Side-chain changes in an antibody Fv against a staphylococcal acetyltransferase

A site that mixes nonpolar helical side chains, acidic residues and an exposed strand poses a chemical problem: a binder must cover the oily surface without stripping water from polar groups that it cannot pair. The target here is ribosomal-protein-serine N-acetyltransferase from Staphylococcus, and the sequence shown may be only one domain of it. All complexes are modelled, so structures and binding outcomes alike are predictions rather than measurements.

Target: MIAYTKVLIKYVFEEFDINRVEIQMSTRNPKSRAIPERLGFTQEGVLRSNERLRGEFSDSYVYSLLRDEYEAVKEE

Starting Fv: VH: QVQLVQSGAEVKKPGSSVKVSCKASGYTFTDYNIHWVRQAPGQGLEWIGVIVPLVSLIAYNQKFKGRATITADKSTSTAYMELSSLRSEDTAVYYCARAPPFTFDGFVDLDVWGQGTLVTVSS VL: QIQLTQSPSSLSASVGDRVTITCSASSSKSGIYWYQQKPGKAPKAWIYKNSNLHSGVPSRFSGSGSGTDYTLTISSLQPEDFATYYCQQLGSGLGTFGGGTKVEIK

This is the structural model for those sequences.
């Protein structure tokens, strides 16, 4: 999963003129934070009661990566 | 029989929020990306953003930065778009559309569209 | 943001006419995609990457162009081609659509 996400981030930044990508995930799945954290994303916050998961509302972590941050680590 | 089925029409007051759903069927949800596009009455198409459901990676048209939120629920094969701080100029038909993954040379090749959701913002 | 300029914004033509629609992009970084939309319906994918027809698109349609100037051509207009056509560019300013060209039968 992390390797696929890394290829996708490279594609999005290299093929498009964008400054920022986001990754969001439910706070009920805290192990998923490893993906954006290992890829150098910054947690920008938590969206309260943002999505319904299995019939219950849950909060979401919001992670972002900026182009300058991508450029700094893309050679890895 | 690939389908994207959207939630029904909504009437909203200025300053409120709307959340539109887009349920996918007939294909593996995480194999395609979901774009959101809107069309105001008598106007052209305006791209809102994209989600890659496999990894919940999201990019937005900067015009909607801070007001649009795109999410997906893989367990129900459903994408969502929420637009906050609604104004009268947000009155439009909102579409979801899928595109193949970047490896098929078509990240914005919107090959299947939902039926559209009319959102009317009026006082 | 990137602007795509479509022209004309509308046209009237007779069955059998050759119709040409243009799309001028502010960037040449990526290809142009075309969509056909009929009143009251969602758009349909029509042409991808400048000149490739989607499945089911009649051969009277063609796309061409390079750099910042692109065209969609209908060699012999048919009654079912009455629609609005939108171009879209991938790249700078993600998801930019042209303003559309409405094709009306005279």
């Amino acid at each position: 999963m992390i390797a696929y996400t890394k290829v996708l981030i490279k594609y999005v930044f290299e093929e498009f003129d964008i400054n920022r990508v986001e990754i969001q995930m439910s706070t009920r799945n805290p192990k998923s934070r490893a993906i954006p954290e290992r890829l150098g994303f910054t947690q920008e916050g938590v969206l309260r009661s943002n999505e319904r998961l299995r019939g219950e509302f849950s909060d979401s972590y919001v992670y972002s990566l900026l182009r300058d941050e991508y450029e700094a680590v893309k050679e890895e | 029989q690939v389908q994207l089925v959207q939630s029904g029409a909504e009437v909203k007051k200025p300053g409120s929020s709307v959340k539109v759903s887009c349920k996918a069927s007939g294909y593996t949800f995480t194999d395609y990306n979901i774009h959101w596009v809107r069309q105001a009455p008598g106007q052209g198409l305006e791209w809102i953003g994209v989600i890659v459901p496999l990894v919940s990676l999201i990019a937005y048209n900067q015009k909607f930065k801070g007001r649009a939120t795109i999410t997906a629920d893989k367990s129900t094969s459903t994408a969502y778009m929420e637009l906050s701080s609604l104004r009268s100029e947000d009155t439009a038909v909102y579409y979801c559309a899928r595109a193949p993954p970047f490896t098929f040379d078509g990240f914005v090749d919107l090959d299947v569209w939902g039926q559209g959701t009319l959102v009317t913002v009026s006082s | 943001q990137i602007q795509l300029t479509q022209s004309p914004s509308s046209l009237s033509a007779s069955v059998g006419d050759r119709v040409t629609i243009t799309c001028s992009a502010s960037s040449s970084k990526s290809g142009i995609y075309w969509y056909q939309q009929k009143p009251g319906k969602a758009p349909k994918a029509w042409i991808y990457k400048n000149s490739n027809l989607h499945s089911g698109v009649p051969s009277r349609f063609s796309g061409s162009g390079s750099g910042t100037d692109y065209t969609l051509t209908i060699s012999s207009l048919q009654p079912e081609d009455f629609a609005t056509y939108y171009c879209q560019q991938l790249g700078s300013g993600l998801g930019t659509f042209g303003g559309g060209t409405k094709v009306e039968i005279k």

Numbering is sequential along each chain. Binder residues are marked heavy or light, and unmarked residues belong to the target. Each candidate is made from, and compared with, the working design, the best one so far.

At the start, CDR-H2 forms backbone hydrogen bonds with the target strand at E22 and Q24 and lays side chains against M1, Y4, L8 and V21. CDR-H3 covers V7, L8, Y11 and F16, while CDR-L3 meets F16 and I18.

The first candidate, heavy L54W with light L90D, is predicted to weaken binding. Heavy L54 in CDR-H2 rests on Y4, whereas light L90 in CDR-L3 has no consistent target contact. The altered complex cannot be modelled reliably, so either the larger ring or the new charge could be responsible.

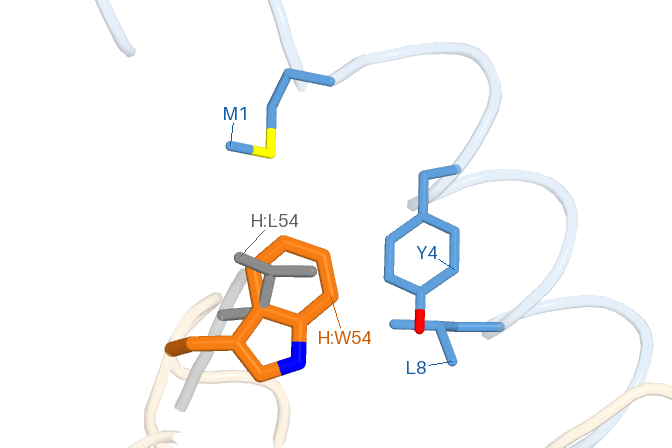
Heavy L54W near target M1, Y4 and L8, with the old side chain gray, the new one orange and target residues blue. In every panel, a dashed line is a polar contact in that particular model; only those that persist from model to model count as bonds in the text.

Heavy V108L with light L94G is predicted to strengthen binding. The longer side chain of heavy L108, in CDR-H3, reaches F16, while light G94 gives up the leucine's packing on F16 and I18. Heavy L57 also gains I9 and I23. F16 may be better covered from the heavy chain, though neither change is isolated. Both enter the working design.

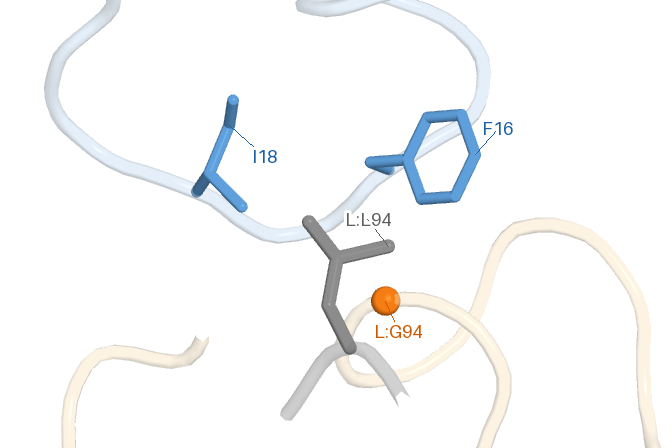
Light L94G beside target F16 and I18.

Heavy P101I is predicted to weaken binding. The CDR-H3 proline only grazes Y4, and isoleucine packs against it, but heavy L57 loses L8 and heavy F102 trades Y11 and V12 for Y4. Proline's constrained backbone may help position its neighbours.

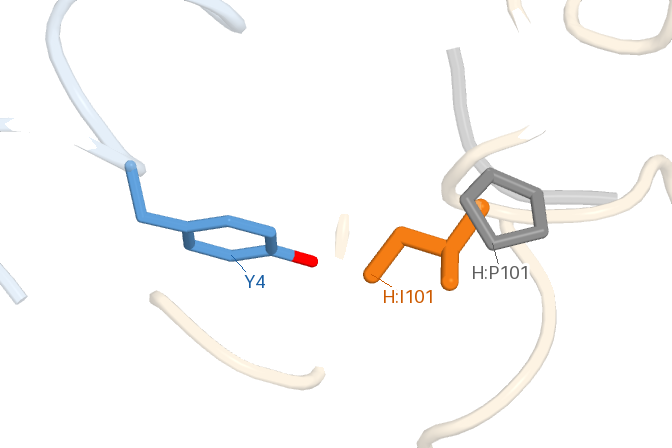
Heavy P101I beside target Y4.

Combining heavy A59H and heavy P101K is predicted to weaken binding sharply. Heavy A59 lies just within reach of V12, I18, R20 and V21, and heavy P101 skims Y4. With no dependable model of the new complex, crowding by histidine and loss of the proline remain only possible causes.

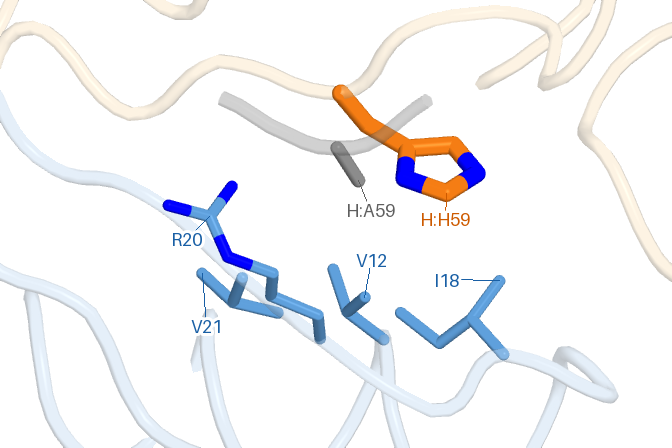
Heavy A59H among target V12, I18, R20 and V21.

Heavy S56N leaves predicted binding essentially unchanged. Serine's side-chain contacts with Q24 disappear, while the hydrogen bond between the two backbones persists, suggesting that the hydroxyl is dispensable. The working design keeps serine.

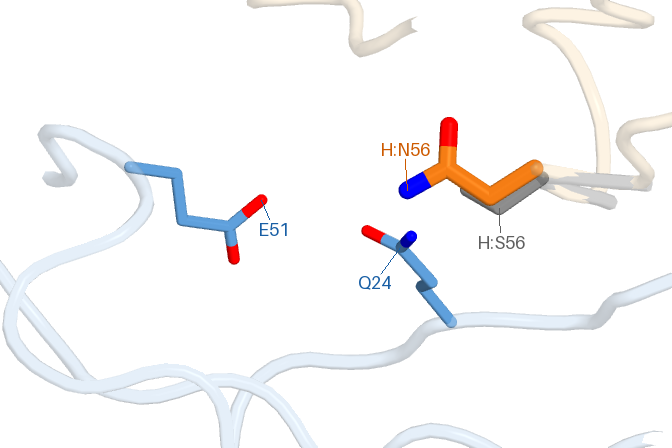
Heavy S56N near target Q24 and E51.

For heavy L57Y with heavy T103W, the prediction is much weaker binding. Heavy L57 nestles among L8, I9, V21 and I23, and heavy T103 brushes the helix from Y4 to Y11. The large aromatic rings may not fit, although the new arrangement is too uncertain to show this.

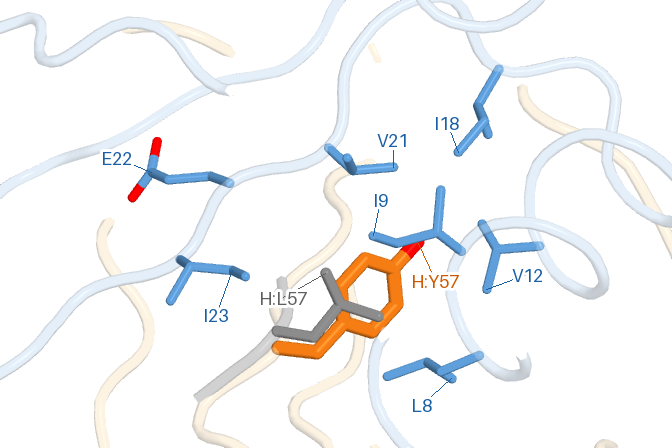
Heavy L57Y amid target residues including L8, I9, V21 and I23.

Heavy S56G is predicted to strengthen binding and is carried forward. The backbone bond to Q24 survives removal of the side chain. Heavy T103 gains V7 and heavy F107 gains Y11, although heavy L57 loses L8 and I9. Since serine, asparagine and glycine all make that bond, the advantage may lie in the wider range of backbone angles open to glycine.

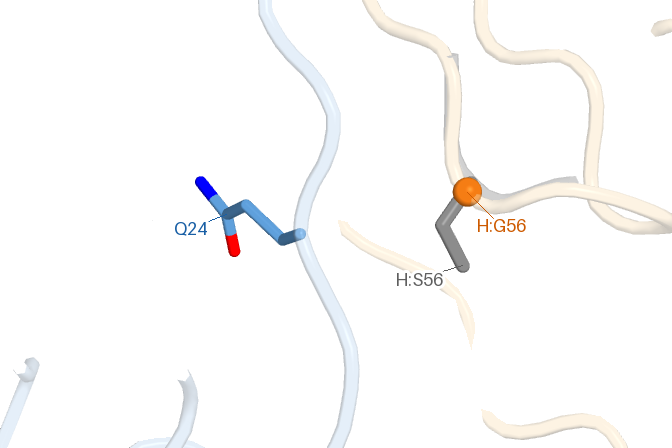
Heavy S56G beside target Q24.

Heavy V55K with light G94W is predicted to weaken binding greatly. Heavy V55 lies against M1 and Y4, and light G94 bonds to the backbone of E15. No reliable complex emerges. A charge on a nonpolar patch and bulk at a close backbone approach are both plausible costs.

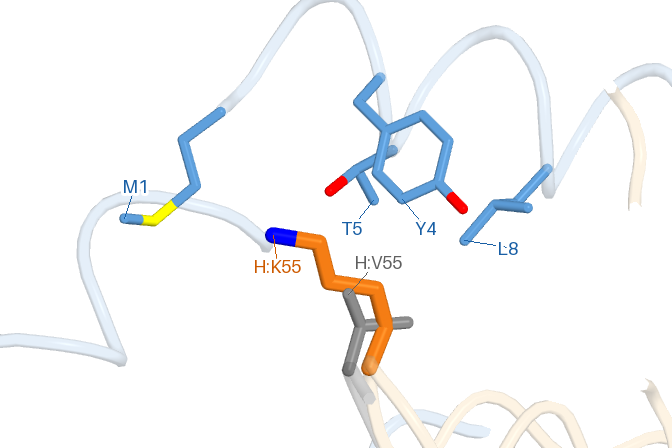
Heavy V55K near target M1, Y4, T5 and L8.

Light G91H and light G93F together are predicted to weaken binding. Where these CDR-L3 glycines make only glancing contact, histidine now leans on E15 and phenylalanine on D17. Heavy T103 loses V7 and heavy F107 loses E15, so the added rings may unsettle CDR-H3.

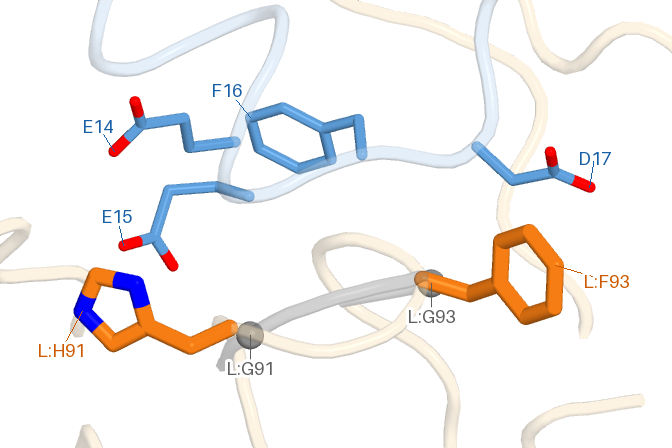
Light G91H and light G93F alongside target E14, E15, F16 and D17.

Much weaker binding is also predicted for a different pair, heavy I58W with light G93R. Tryptophan keeps the backbone bond to E22 and adds contacts there, but abandons isoleucine's packing on Q24, and heavy G56 loses its bond to Q24. Arginine reaches D17 without forming a salt bridge. Disturbed strand pairing may explain the loss.

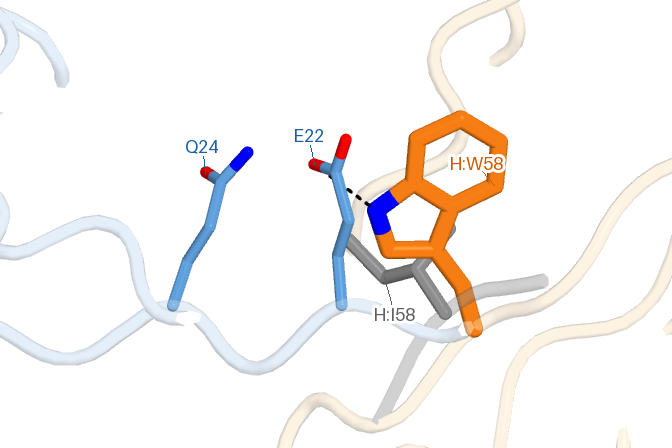
Heavy I58W beside target E22 and Q24.

Heavy I58K with light G91K is predicted to weaken binding. Heavy K58 retains the strand contacts and adds a hydrogen bond to Q24, while light K91 forms a salt bridge with E14 and a backbone bond with E15. However, heavy F102 loses V12 and F16. Polar gains, which compete with water, may not repay the lost nonpolar packing.

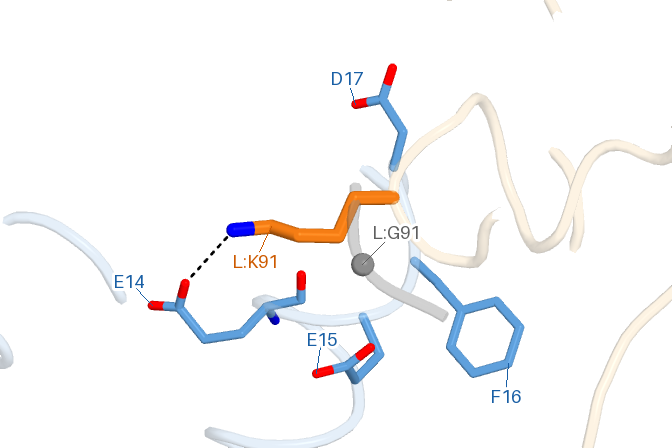
Light G91K alongside target E14, E15, F16 and D17.

Pairing heavy F107Y with light G91L weakens predicted binding. The phenylalanine contacts Y11 and E15, whereas tyrosine hydrogen-bonds to E15 and leaves Y11. Light L91 merely brushes D17, and heavy T103 loses V7. Reduced coverage of the helix is a possible cause.

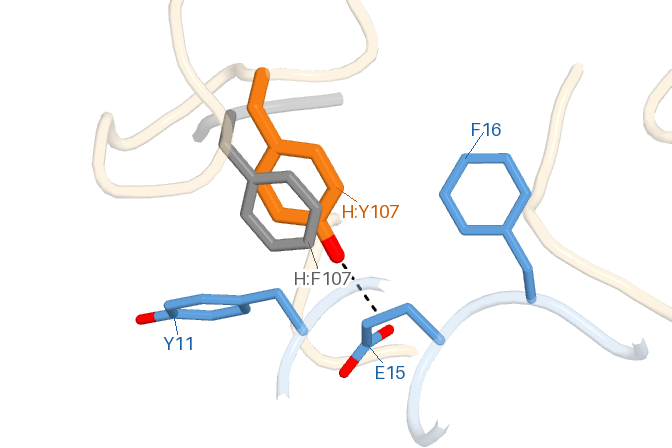
Heavy F107Y near target Y11, E15 and F16.

Heavy F102I with light L90P is predicted to strengthen binding. Heavy F102 covers L8, Y11, V12 and F16, while isoleucine sits along the helix on Y4, V7, L8 and Y11. Heavy F107 picks up L8 and F16, and heavy L57 regains L8. Light P90 presses against E15 and F16, where leucine hardly reaches E15. The loops appear to share the nonpolar surface more effectively, and both changes join the working design.

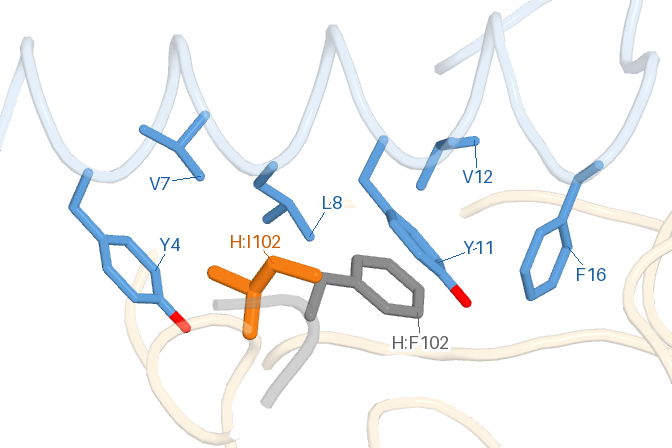
Heavy F102I against target Y4, V7, L8, Y11, V12 and F16.

Heavy D109N has no clear effect on predicted binding and is not kept. Neither side chain makes a lasting target contact, consistent with this CDR-H3 charge mattering little.

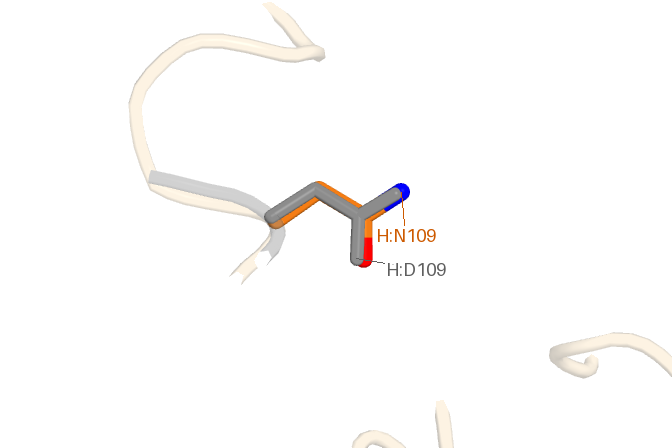
Heavy D109N, with no target residue close enough to draw.

Heavy D105E with heavy F107L is predicted to weaken binding. Neither acid engages the target, and leucine loses the phenylalanine's hold on L8, Y11, V12 and F16. Hydrogen bonds from light K29 and light S30, in CDR-L1, to E15 are also lost. These losses together may account for the result.

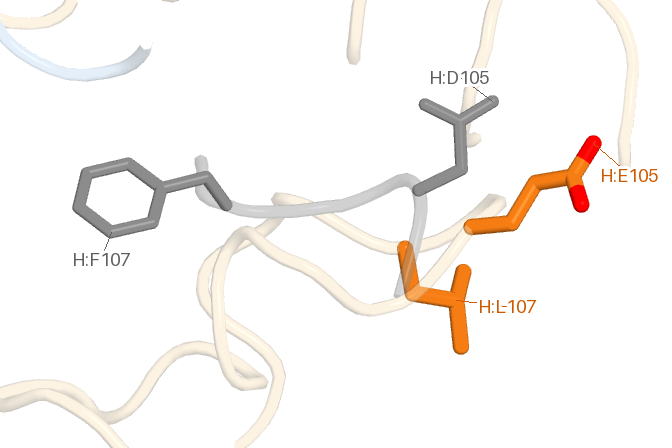
Heavy F107L and heavy D105E, with the old binder laid onto the new pose and no target residue close enough to draw.

When heavy F107L is paired with light G95L, predicted binding stays about level. Here heavy L107 retains L8, Y11 and F16, and light L95 settles against F16, which glycine scarcely reaches. Extra packing around F16 may offset the missing ring. The working design is unchanged.

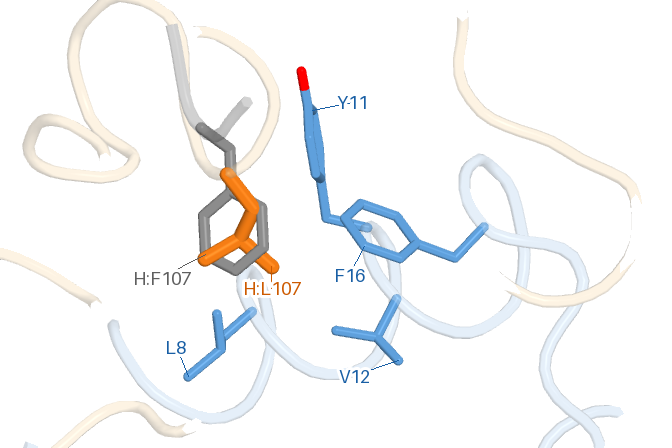
Heavy F107L near target L8, Y11, V12 and F16.

Heavy L54H with light G91I is predicted to weaken binding severely. Histidine keeps leucine's contacts with M1 and Y4. Light I91 gains packing and a backbone bond at E15, while light K29 and light S30 lose bonds to that residue. This exchange does not readily explain so large a drop.

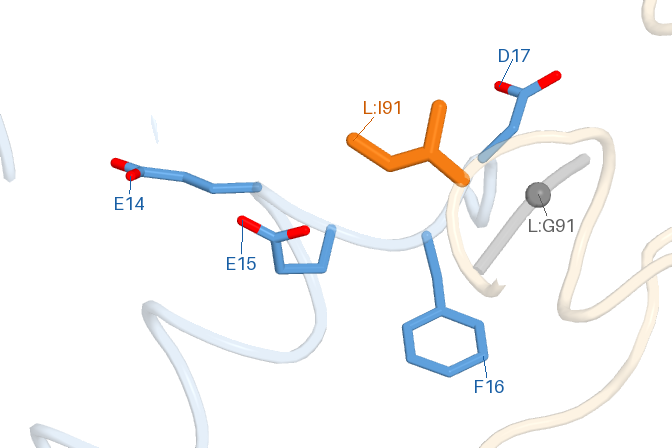
Light G91I alongside target E14, E15, F16 and D17.

Heavy P101A with heavy F107L is predicted to weaken binding markedly. Alanine's backbone gains a hydrogen bond to Y4, but heavy L107 holds only Y11, and heavy I102 loses L8 and Y11. Removing both the proline and the aromatic ring may loosen the fit of CDR-H3 along the helix.

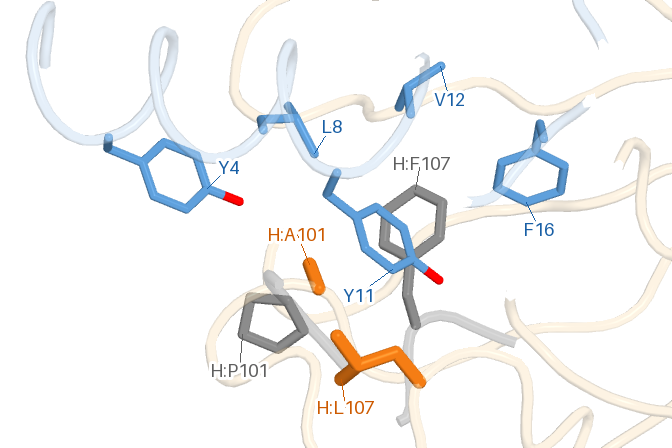
Heavy F107L and heavy P101A near target Y4, L8, Y11, V12 and F16.

The best design overall carries heavy S56G, heavy F102I, heavy V108L, light L90P and light L94G. It is predicted to bind far more strongly than the starting Fv, and its interface is modelled with confidence.

Final Fv: VH: QVQLVQSGAEVKKPGSSVKVSCKASGYTFTDYNIHWVRQAPGQGLEWIGVIVPLVGLIAYNQKFKGRATITADKSTSTAYMELSSLRSEDTAVYYCARAPPITFDGFLDLDVWGQGTLVTVSS VL: QIQLTQSPSSLSASVGDRVTITCSASSSKSGIYWYQQKPGKAPKAWIYKNSNLHSGVPSRFSGSGSGTDYTLTISSLQPEDFATYYCQQPGSGGGTFGGGTKVEIK

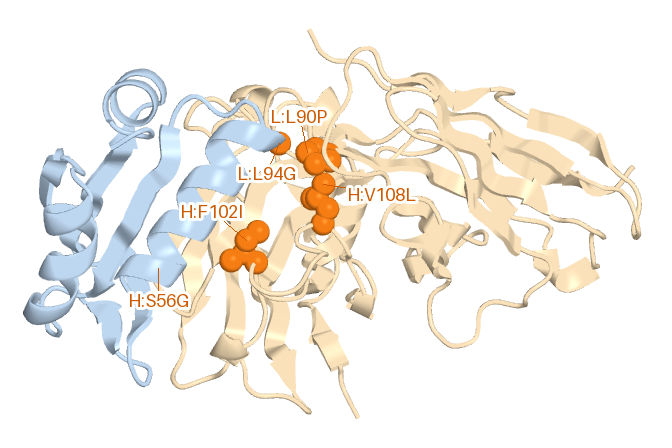
The whole final complex, with the target pale blue, the binder pale orange and side chains that differ from the start as orange spheres.

The predictions favor a binder that covers the target's nonpolar face with well-fitted hydrophobic side chains. Heavy L54 and heavy V55 cover M1 and Y4, heavy L57 bridges helix and strand, and heavy I102 and heavy F107 span Y4 to F16. Heavy W47, heavy L108 and light P90 complete the packing around F16. Leucine matches heavy F107 only when accompanied by light G95L.

The favored polar contacts rely mostly on backbone. Heavy G56 and heavy I58 pair with Q24 and E22, light G93 and light G94 bond to F16, and light K29 and light S30 hold E15. Glycine suits heavy position 56, and proline is best retained at heavy position 101. With less certainty, because the changes come in pairs, the predictions disfavor larger residues at light positions 91, 93 and 94, aromatic or charged replacements for the aliphatic residues of CDR-H2, and new polar bonds gained at the expense of helix packing.